Scientist: The target is an oxidoreductase FAD/NAD(P)-binding domain-containing protein from Actinomycetes, and the binder is a 69-residue minibinder.

Target sequence: MADELPSGAEVEVRGPLGNWFVWRSEQTEPVLLVAGGSGFVPLAAMIRAHREAASRSPFHLLYSVRTPDDVWYRDHLADGDSCLDVRIVYTRQAPPGSTRAPGRLTPDDLDASAAGLQPNSPIYVCGPTGFVESAGDLLLDLGRDPATIRTERFG

Starting design: MVVVMFPYEGNLAVITIYDDGEVEFLIFDYAEERPLPISPDNRFTLDPNREYTLEEIEEAFEKRYREIQ

Predicted complex (target, then binder):
């Protein structure tokens, strides 16, 4: 019986990962995505791949943006994805009825989104430099292992 | 399926690799803080029966990206 291919017959990426963003659909641990403004655009590729693979890995998106009009891909985020938890926070102007005052990310924001993570859960942070530095500091203050945090920054 | 992101020529390459070896990519323009226009040419193929290092993925992307410039 010589008809079986290895389960890893699909394209495999191996070797040192460094600080690059790498997500594989075979991963099962919960993931935290932290997006600042247009930094959501690269992270949306992970969300699309997660959906297309029908992954059951819990994805948590914490998305900081200035105003509701600045939300990238709003309709895409409104889908009822049971494995994607979305929290959008606003720095300049929140929608009517919001209970969170406009402002930069707080420890409470990150703590809420990180509540379901495991010690080895990857965390992907993407946004303007000041946002990434601030989010990174908050994650470290919350006790997250630096080895699990990946960042991409611009500006 | 695998998503890989890396800096490339002052921007961010965002690459999605499907199990069958098809690859799609976009370029996030750091200066304009938005993706470059999506093109059907932002695609290439990898061998689905092979392992690749990140460097090999970057080289394959680089080759394709230069072809379509």
């Amino acid at each position: 019986m010589a008809d079986e291919l290895p389960s890893g017959a699909e394209v495999e990426v191996r070797g040192p990962l460094g600080n690059w963003f790498v997500w594989r659909s075979e991963q099962t641990e919960p993931v935290l995505l932290v997006a600042g403004g247009s930094g959501f655009v690269p992270l949306a590729a992970m969300i699309r791949a997660h959906r297309e693979a029908a992954s059951r890995s819990p994805f948590h998106l914490l998305y900081s943006v200035r105003t509701p009009d600045d939300v990238w891909y709003r309709d895409h985020l409104a889908d009822g994805d049971s494995c994607l938890d979305v929290r959008i926070v606003y720095t300049r102007q929140a929608p009517p009825g919001s209970t969170r005052a406009p402002g930069r990310l707080t420890p409470d924001d990150l703590d809420a989104s990180a509540a379901g993570l495991q010690p080895n859960s990857p965390i992907y942070v993407c946004g303007p430099t000041g946002f990434v530095e601030s989010a990174g500091d908050l994650l470290l203050d919350l006790g997250r292992d630096p080895a699990t945090i990946r960042t991409e920054r611009f500006g | 399926m695998v998503v890989v992101m890396f800096p490339y020529e002052g921007n961010l390459a965002v690459i999605t690799i499907y199990d069958d070896g098809e690859v799609e990519f976009l370029i996030f323009d750091y200066a304009e803080e938005r993706p470059l226009p999506i093109s059907p040419d932002n695609r290439f193929t990898l061998d689905p029966n092979r392992e690749y290092t990140l460097e090999e993925i970057e080289e394959a992307f680089e080759k394709r990206y230069r072809e379509i410039q």

What does the site look like?

Colleague: The binder makes backbone hydrogen bonds along two stretches of the target, Glu10 to Arg14 and Phe21 to Ser25. Its side chains cover a largely hydrophobic helical surface around target Val41, Pro42 and Met46, and reach target Trp20, Trp72 and Phe154. All structures and binding effects here are computed predictions, not experimental results.

Scientist: The first candidate has tyrosine in place of Glu33, alanine in place of Pro48 and phenylalanine in place of Leu54. How does it fare?

Colleague: It is predicted to bind more weakly. Binder position 33 loses its backbone hydrogen bond to target Ser38 and its contact with Phe154. Loop position 48 stops pairing with target Glu10 and Val11, and helix position 54 leaves target Leu17. Any of these could contribute, and the starting design stays.

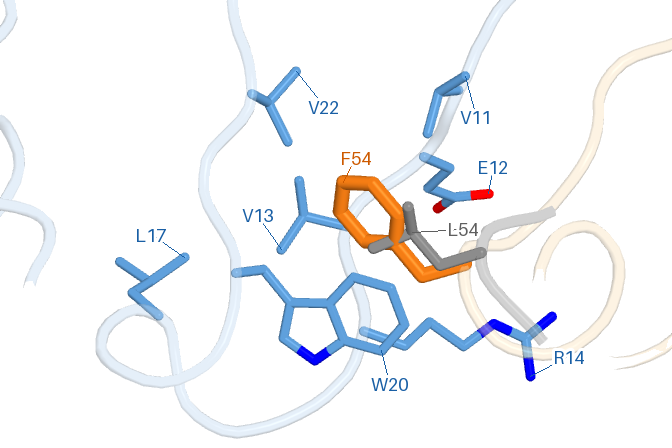
Phenylalanine in place of Leu54 near target Val13, Leu17, Trp20 and Val22, with the old side chain gray, the new one orange and target residues blue. Dashes in these pictures mark polar contacts in a single prediction; the text counts only contacts that most of the models share.

Scientist: What about glutamate in place of Phe28?

Colleague: Computed binding goes down. The ring, on the binder's third strand, lies against target Ser38, Val41, Pro42 and Phe154. Glutamate keeps only Val41 of those and forms a salt bridge with target Arg48, which apparently cannot repay the lost hydrophobic packing.

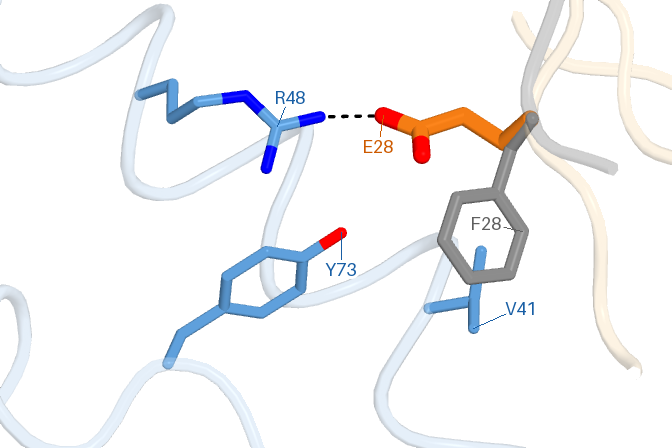
Glutamate in place of Phe28, with target Val41, Arg48 and Tyr73, and the old binder overlaid on the new pose.

Scientist: And isoleucine in place of Phe6?

Colleague: That is a predicted gain, and it becomes the best design so far. Both side chains touch target Trp20, but along the same first strand, binder Val4 now meets target Val22 and binder Met5 reaches target Leu43. Beta-branched residues favor strands, so isoleucine may help seat its neighbors.

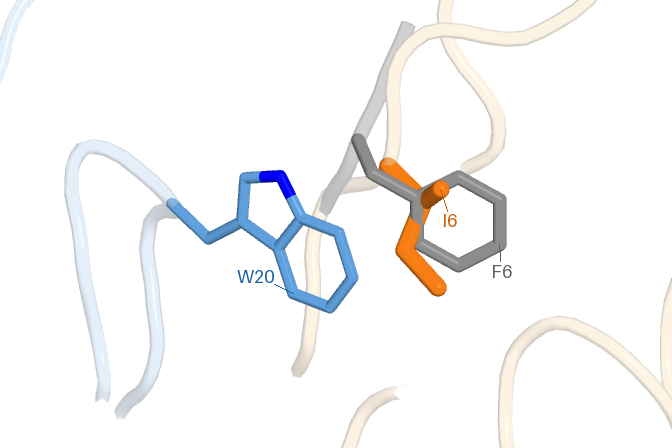
Isoleucine in place of Phe6, beside target Trp20.

Scientist: Building on that, what happens with leucine in place of Pro35, alanine in place of Thr53 and lysine in place of Leu54?

Colleague: Together they are predicted to diminish binding. Binder position 35 loses target Trp72, while position 53 still only grazes target Arg14. Lys54 keeps target Trp20 and gains Pro16, but gives up Val13, Leu17 and Val22. A charged side chain probably suits that greasy patch poorly, though its effect is not isolated.

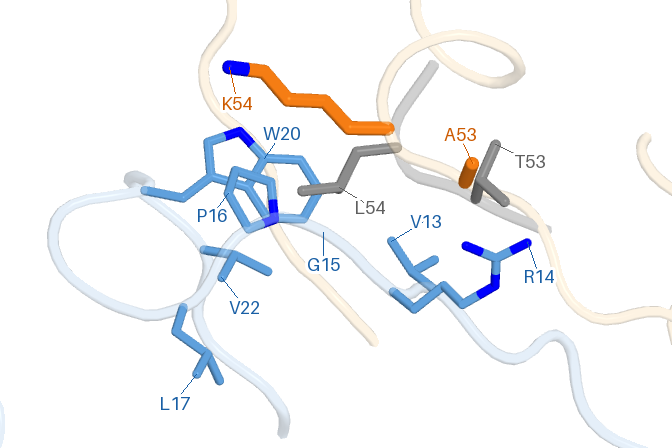
Lysine in place of Leu54 and alanine in place of Thr53, with target Val13 through Leu17, Trp20 and Val22.

Scientist: How about phenylalanine in place of Gly21, isoleucine in place of Arg50 and phenylalanine in place of Tyr52?

Colleague: This candidate is a predicted loss. Binder positions 48, 50 and 52 all lose their backbone hydrogen bonds to the target's Glu10 to Arg14 stretch, and the new ring at 21 finds no lasting partner. The loop seems to pull away, but which substitution is responsible is unclear.

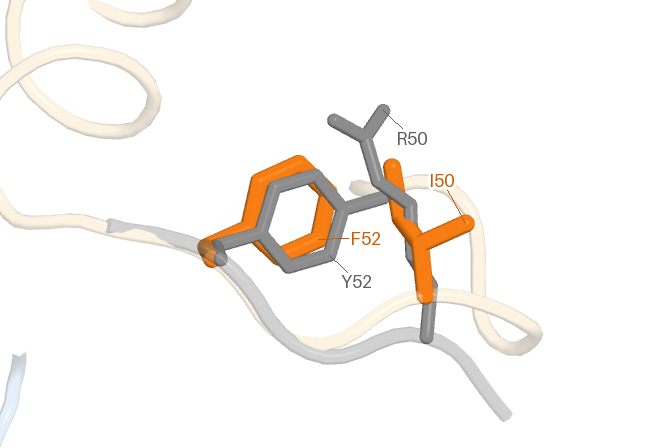
Phenylalanine in place of Tyr52 and isoleucine in place of Arg50, with the old binder overlaid on the new pose.

Scientist: In that loop, what does aspartate in place of Glu51 do?

Colleague: It is predicted to be tolerated, with no advantage, so Glu51 stays. The shorter side chain still touches target Glu12 but loses its packing and salt bridge with target Arg14, suggesting that this ion pair adds little.

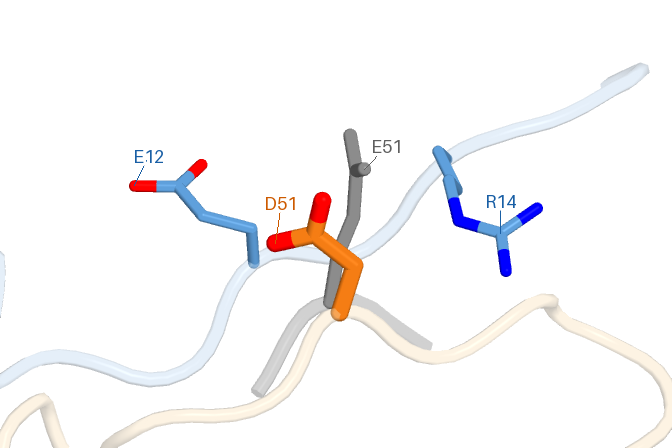
Aspartate in place of Glu51, with target Glu12 and Arg14.

Scientist: And valine in place of Met5?

Colleague: Computed binding is about the same, and methionine is retained. Valine preserves the backbone hydrogen bond with target Phe21 and the packing against Phe21 and Pro42, trading target Leu43 and Met46 for Glu152. A few contacts elsewhere also lapse. Strand pairing may matter more here than side-chain reach.

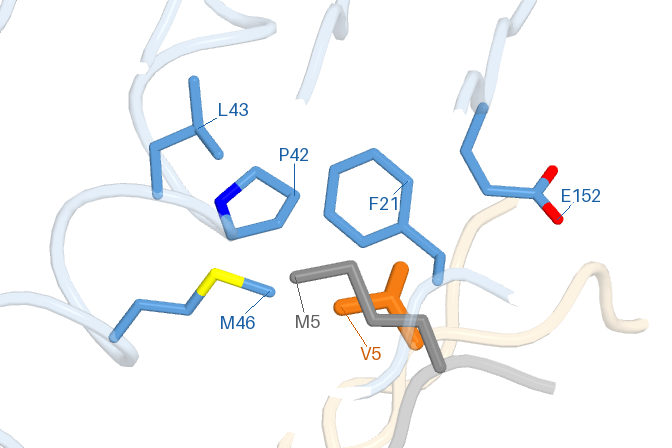
Valine in place of Met5, with target Phe21, Pro42, Leu43, Met46 and Glu152.

Scientist: What about proline in place of Val3?

Colleague: That is predicted to be severely damaging. Valine, in the first strand, pairs its backbone with target Trp23 and rests against target Met46. With proline, the binder cannot be placed reliably, so its contacts are unknown. Proline lacks an amide hydrogen and restricts the backbone, which plausibly breaks the pairing.

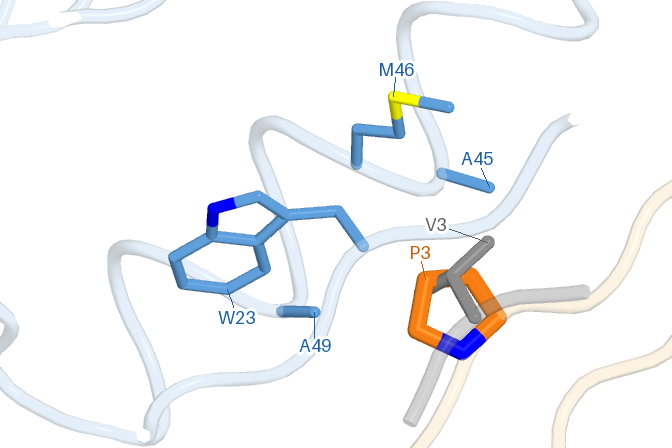
Proline in place of Val3, with target Trp23, Ala45, Met46 and Ala49.

Scientist: Suppose the candidate has phenylalanine in place of Tyr18 and lysine in place of both Glu33 and Arg34?

Colleague: It is predicted to bind more weakly than the best design so far. Without its hydroxyl, binder position 18 loses a hydrogen bond to target Glu52. The lysines preserve the contacts with target Ser38, Phe154 and Trp72, and binder Glu24 even gains a salt bridge with target Arg48. The contacts offer no clear cause.

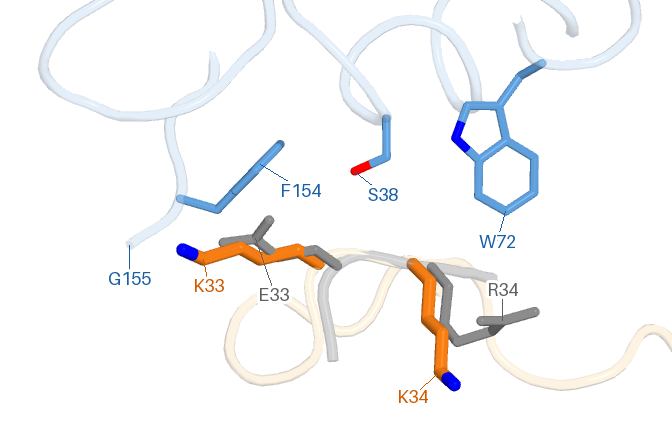
Lysine in place of both Glu33 and Arg34, with target Ser38, Trp72 and Phe154.

Scientist: What does phenylalanine in place of Glu33 do alone?

Colleague: Computed binding goes down sharply. This fourth-strand position keeps its backbone hydrogen bond to target Ser38 and its contact with Phe154. However, binder Arg34 and Pro35 both lose target Trp72, and binder Val3 loses target Met46. The ring may shift the strand, although that hardly explains so large a drop.

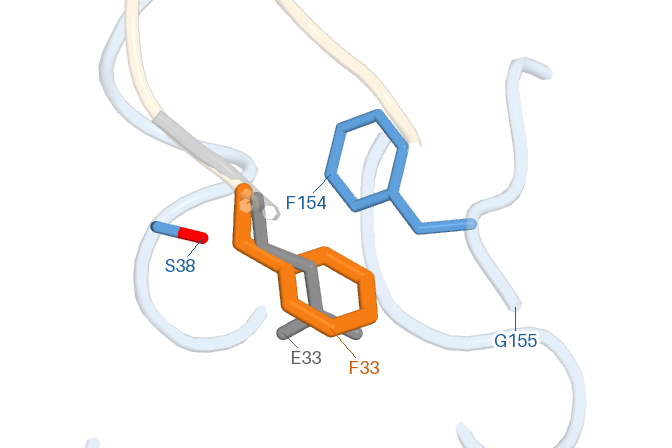
Phenylalanine in place of Glu33, with target Ser38, Phe154 and Gly155.

Scientist: And tyrosine in place of Glu51?

Colleague: Predicted binding holds level, so it is not adopted. Like aspartate, tyrosine keeps target Glu12 and gives up the salt bridge with Arg14, again suggesting that the bridge is dispensable. Elsewhere, binder Pro7 gains target Trp20, while binder Pro48 loses a backbone hydrogen bond with target Val11.

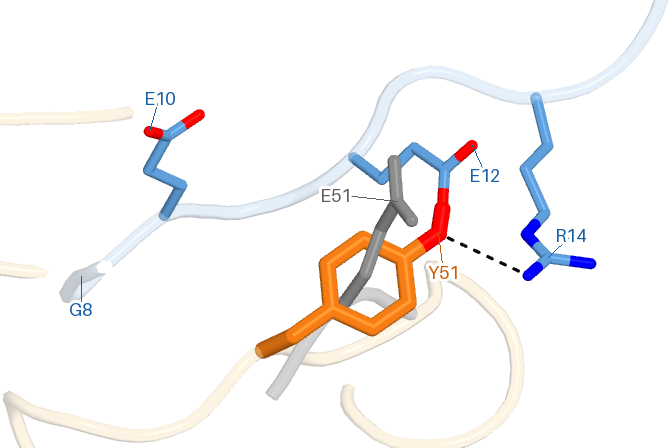
Tyrosine in place of Glu51, with target Glu10, Glu12 and Arg14.

Scientist: How does asparagine in place of Tyr18 compare?

Colleague: It is predicted to be tolerated, and the best design so far stands. This second-strand position loses its hydrogen bond to target Glu52 and makes no stable replacement. Losing that bond is therefore unlikely, by itself, to explain the earlier candidate with phenylalanine here.

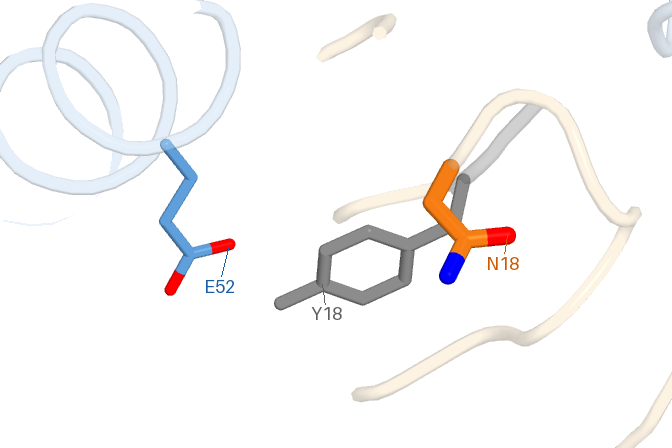
Asparagine in place of Tyr18, with target Glu52.

Scientist: What about glutamine in place of Ile6?

Colleague: That is predicted to diminish binding. Both residues touch target Trp20, so the contacts do not explain it. Since isoleucine also outperforms phenylalanine, its beta-branched shape may be what counts, and it stays.

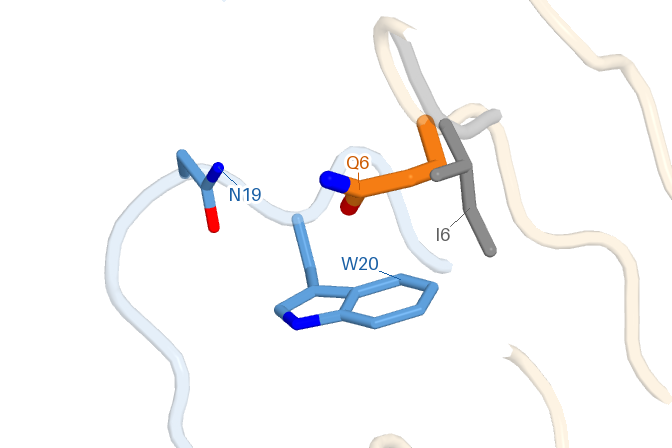
Glutamine in place of Ile6, with target Asn19 and Trp20.

Scientist: And phenylalanine in place of Leu26?

Colleague: Computed binding goes up, making this the best design so far. Leucine, on the third strand, only brushes target Arg48, whereas the ring settles against target Val41 and Ala45, probably covering hydrophobic surface that leucine leaves open. Binder Glu33 also now hydrogen-bonds to target Ser38 through its side chain instead of its backbone.

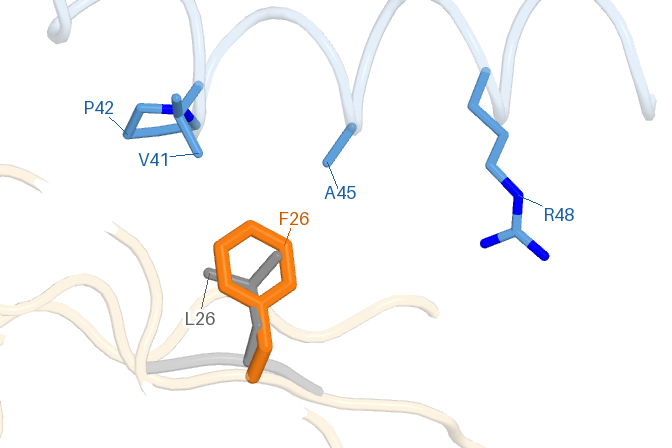
Phenylalanine in place of Leu26, with target Val41, Pro42, Ala45 and Arg48.

Scientist: With that carried forward, what does phenylalanine in place of Met1 do?

Colleague: It gives a predicted loss and is dropped. The binder's first residue keeps its hydrogen bonds to target Ser25 and its contact with Ala49, but moves from target Glu52 to Ala53. Binder Tyr18 loses target Glu52 too, and binder Phe26 loses target Ala45. A rigid ring may fit against this helix less easily than flexible methionine.

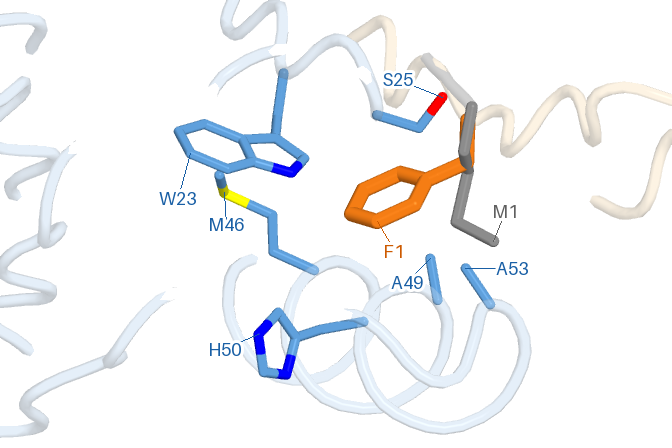
Phenylalanine in place of Met1, with target Ser25, Ala49 and Ala53, and the old binder overlaid on the new pose.

Scientist: How about methionine in place of Val4?

Colleague: There is essentially no predicted change, so valine remains. The longer side chain keeps target Val22 and adds Trp20, while binder Phe26 loses target Ala45. The two effects may cancel.

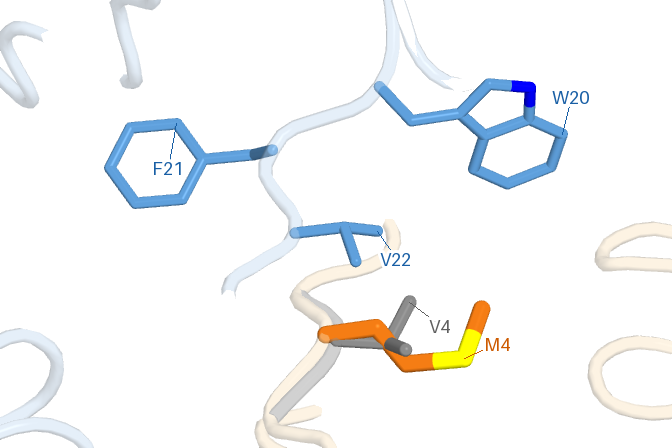
Methionine in place of Val4, with target Trp20, Phe21 and Val22, and the old binder overlaid on the new pose.

Scientist: What comes of arginine in place of Tyr18, tryptophan in place of Phe25 and serine in place of Ile38?

Colleague: The combination is predicted to boost binding, and all three carry forward. Arg18 replaces the hydrogen bond to target Glu52 with packing and a salt bridge. Binder positions 25 and 38, in a strand and a loop, have no persistent target contact before or after. Charge pairing is a plausible reason, but indirect effects of the other two substitutions cannot be excluded.

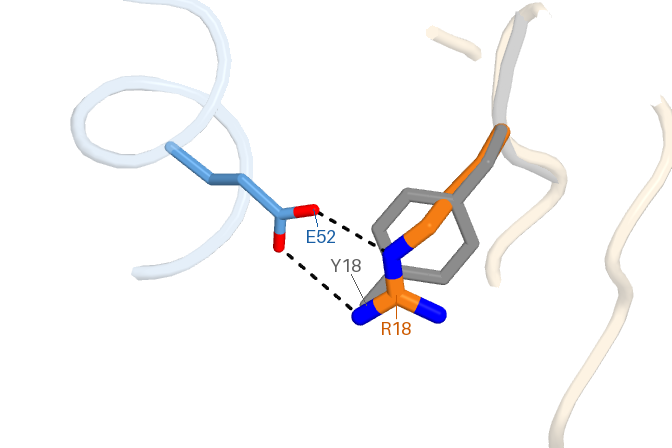
Arginine in place of Tyr18, with target Glu52, and the old binder overlaid on the new pose.

Scientist: And tryptophan in place of Arg50?

Colleague: Computed binding hardly moves, and arginine is kept. Tryptophan loses the backbone hydrogen bond with target Glu12 and merely skims Val11 and Glu12, while binder Val3 gains target Ala45. The loop can apparently spare this bond.

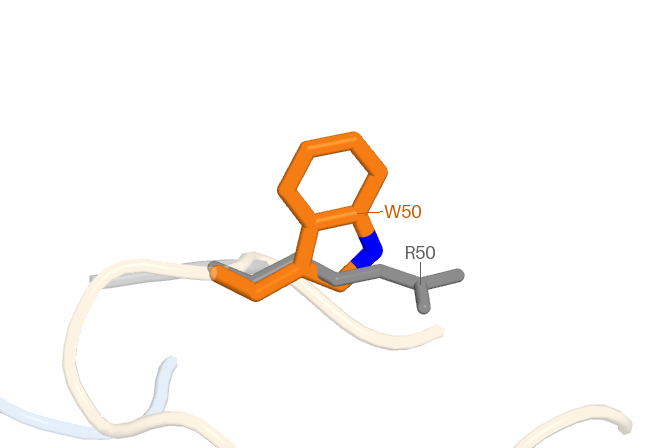
Tryptophan in place of Arg50 in the binder.

Scientist: Which design comes out best overall?

Colleague: The one with isoleucine in place of Phe6, arginine in place of Tyr18, tryptophan in place of Phe25, phenylalanine in place of Leu26 and serine in place of Ile38. It is predicted to bind far more tightly than the start, with a confidently modelled interface.

Final design: MVVVMIPYEGNLAVITIRDDGEVEWFIFDYAEERPLPSSPDNRFTLDPNREYTLEEIEEAFEKRYREIQ

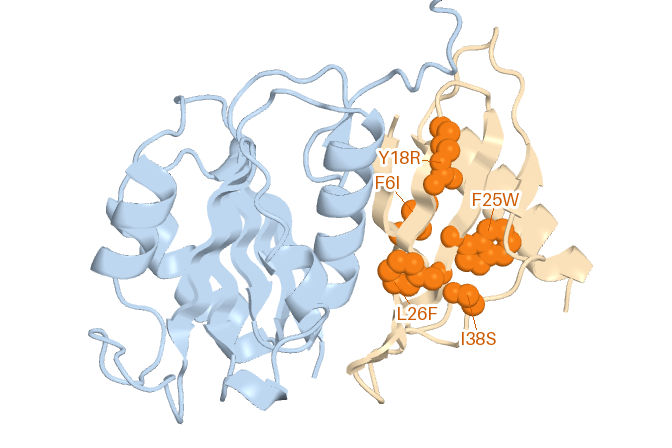
The whole final complex, with the target pale blue, the binder pale orange and side chains that differ from the start as orange spheres.

Scientist: So what does this target want from a binder?

Colleague: The predictions favor backbone pairing supported by hydrophobic packing. Binder positions 1, 3 and 5 pair with target Ser25, Trp23 and Phe21, and the binder's loop from 48 to 52 follows target Val11 to Arg14. Methionine is preferred over phenylalanine at 1, methionine or valine serves at 5, and isoleucine does best at 6. Phenylalanines at 26 and 28 cover the target helix around Val41. Glutamate is favored at 33, beside target Ser38. Leucine at 54 and arginine at 18 also look suitable, though that evidence comes from combined substitutions.

The predictions argue against proline at binder position 3, glutamate at 28, glutamine at 6, an aromatic ring at 33, and changes that unpair the whole loop. Positions 4, 50 and 51 appear more forgiving.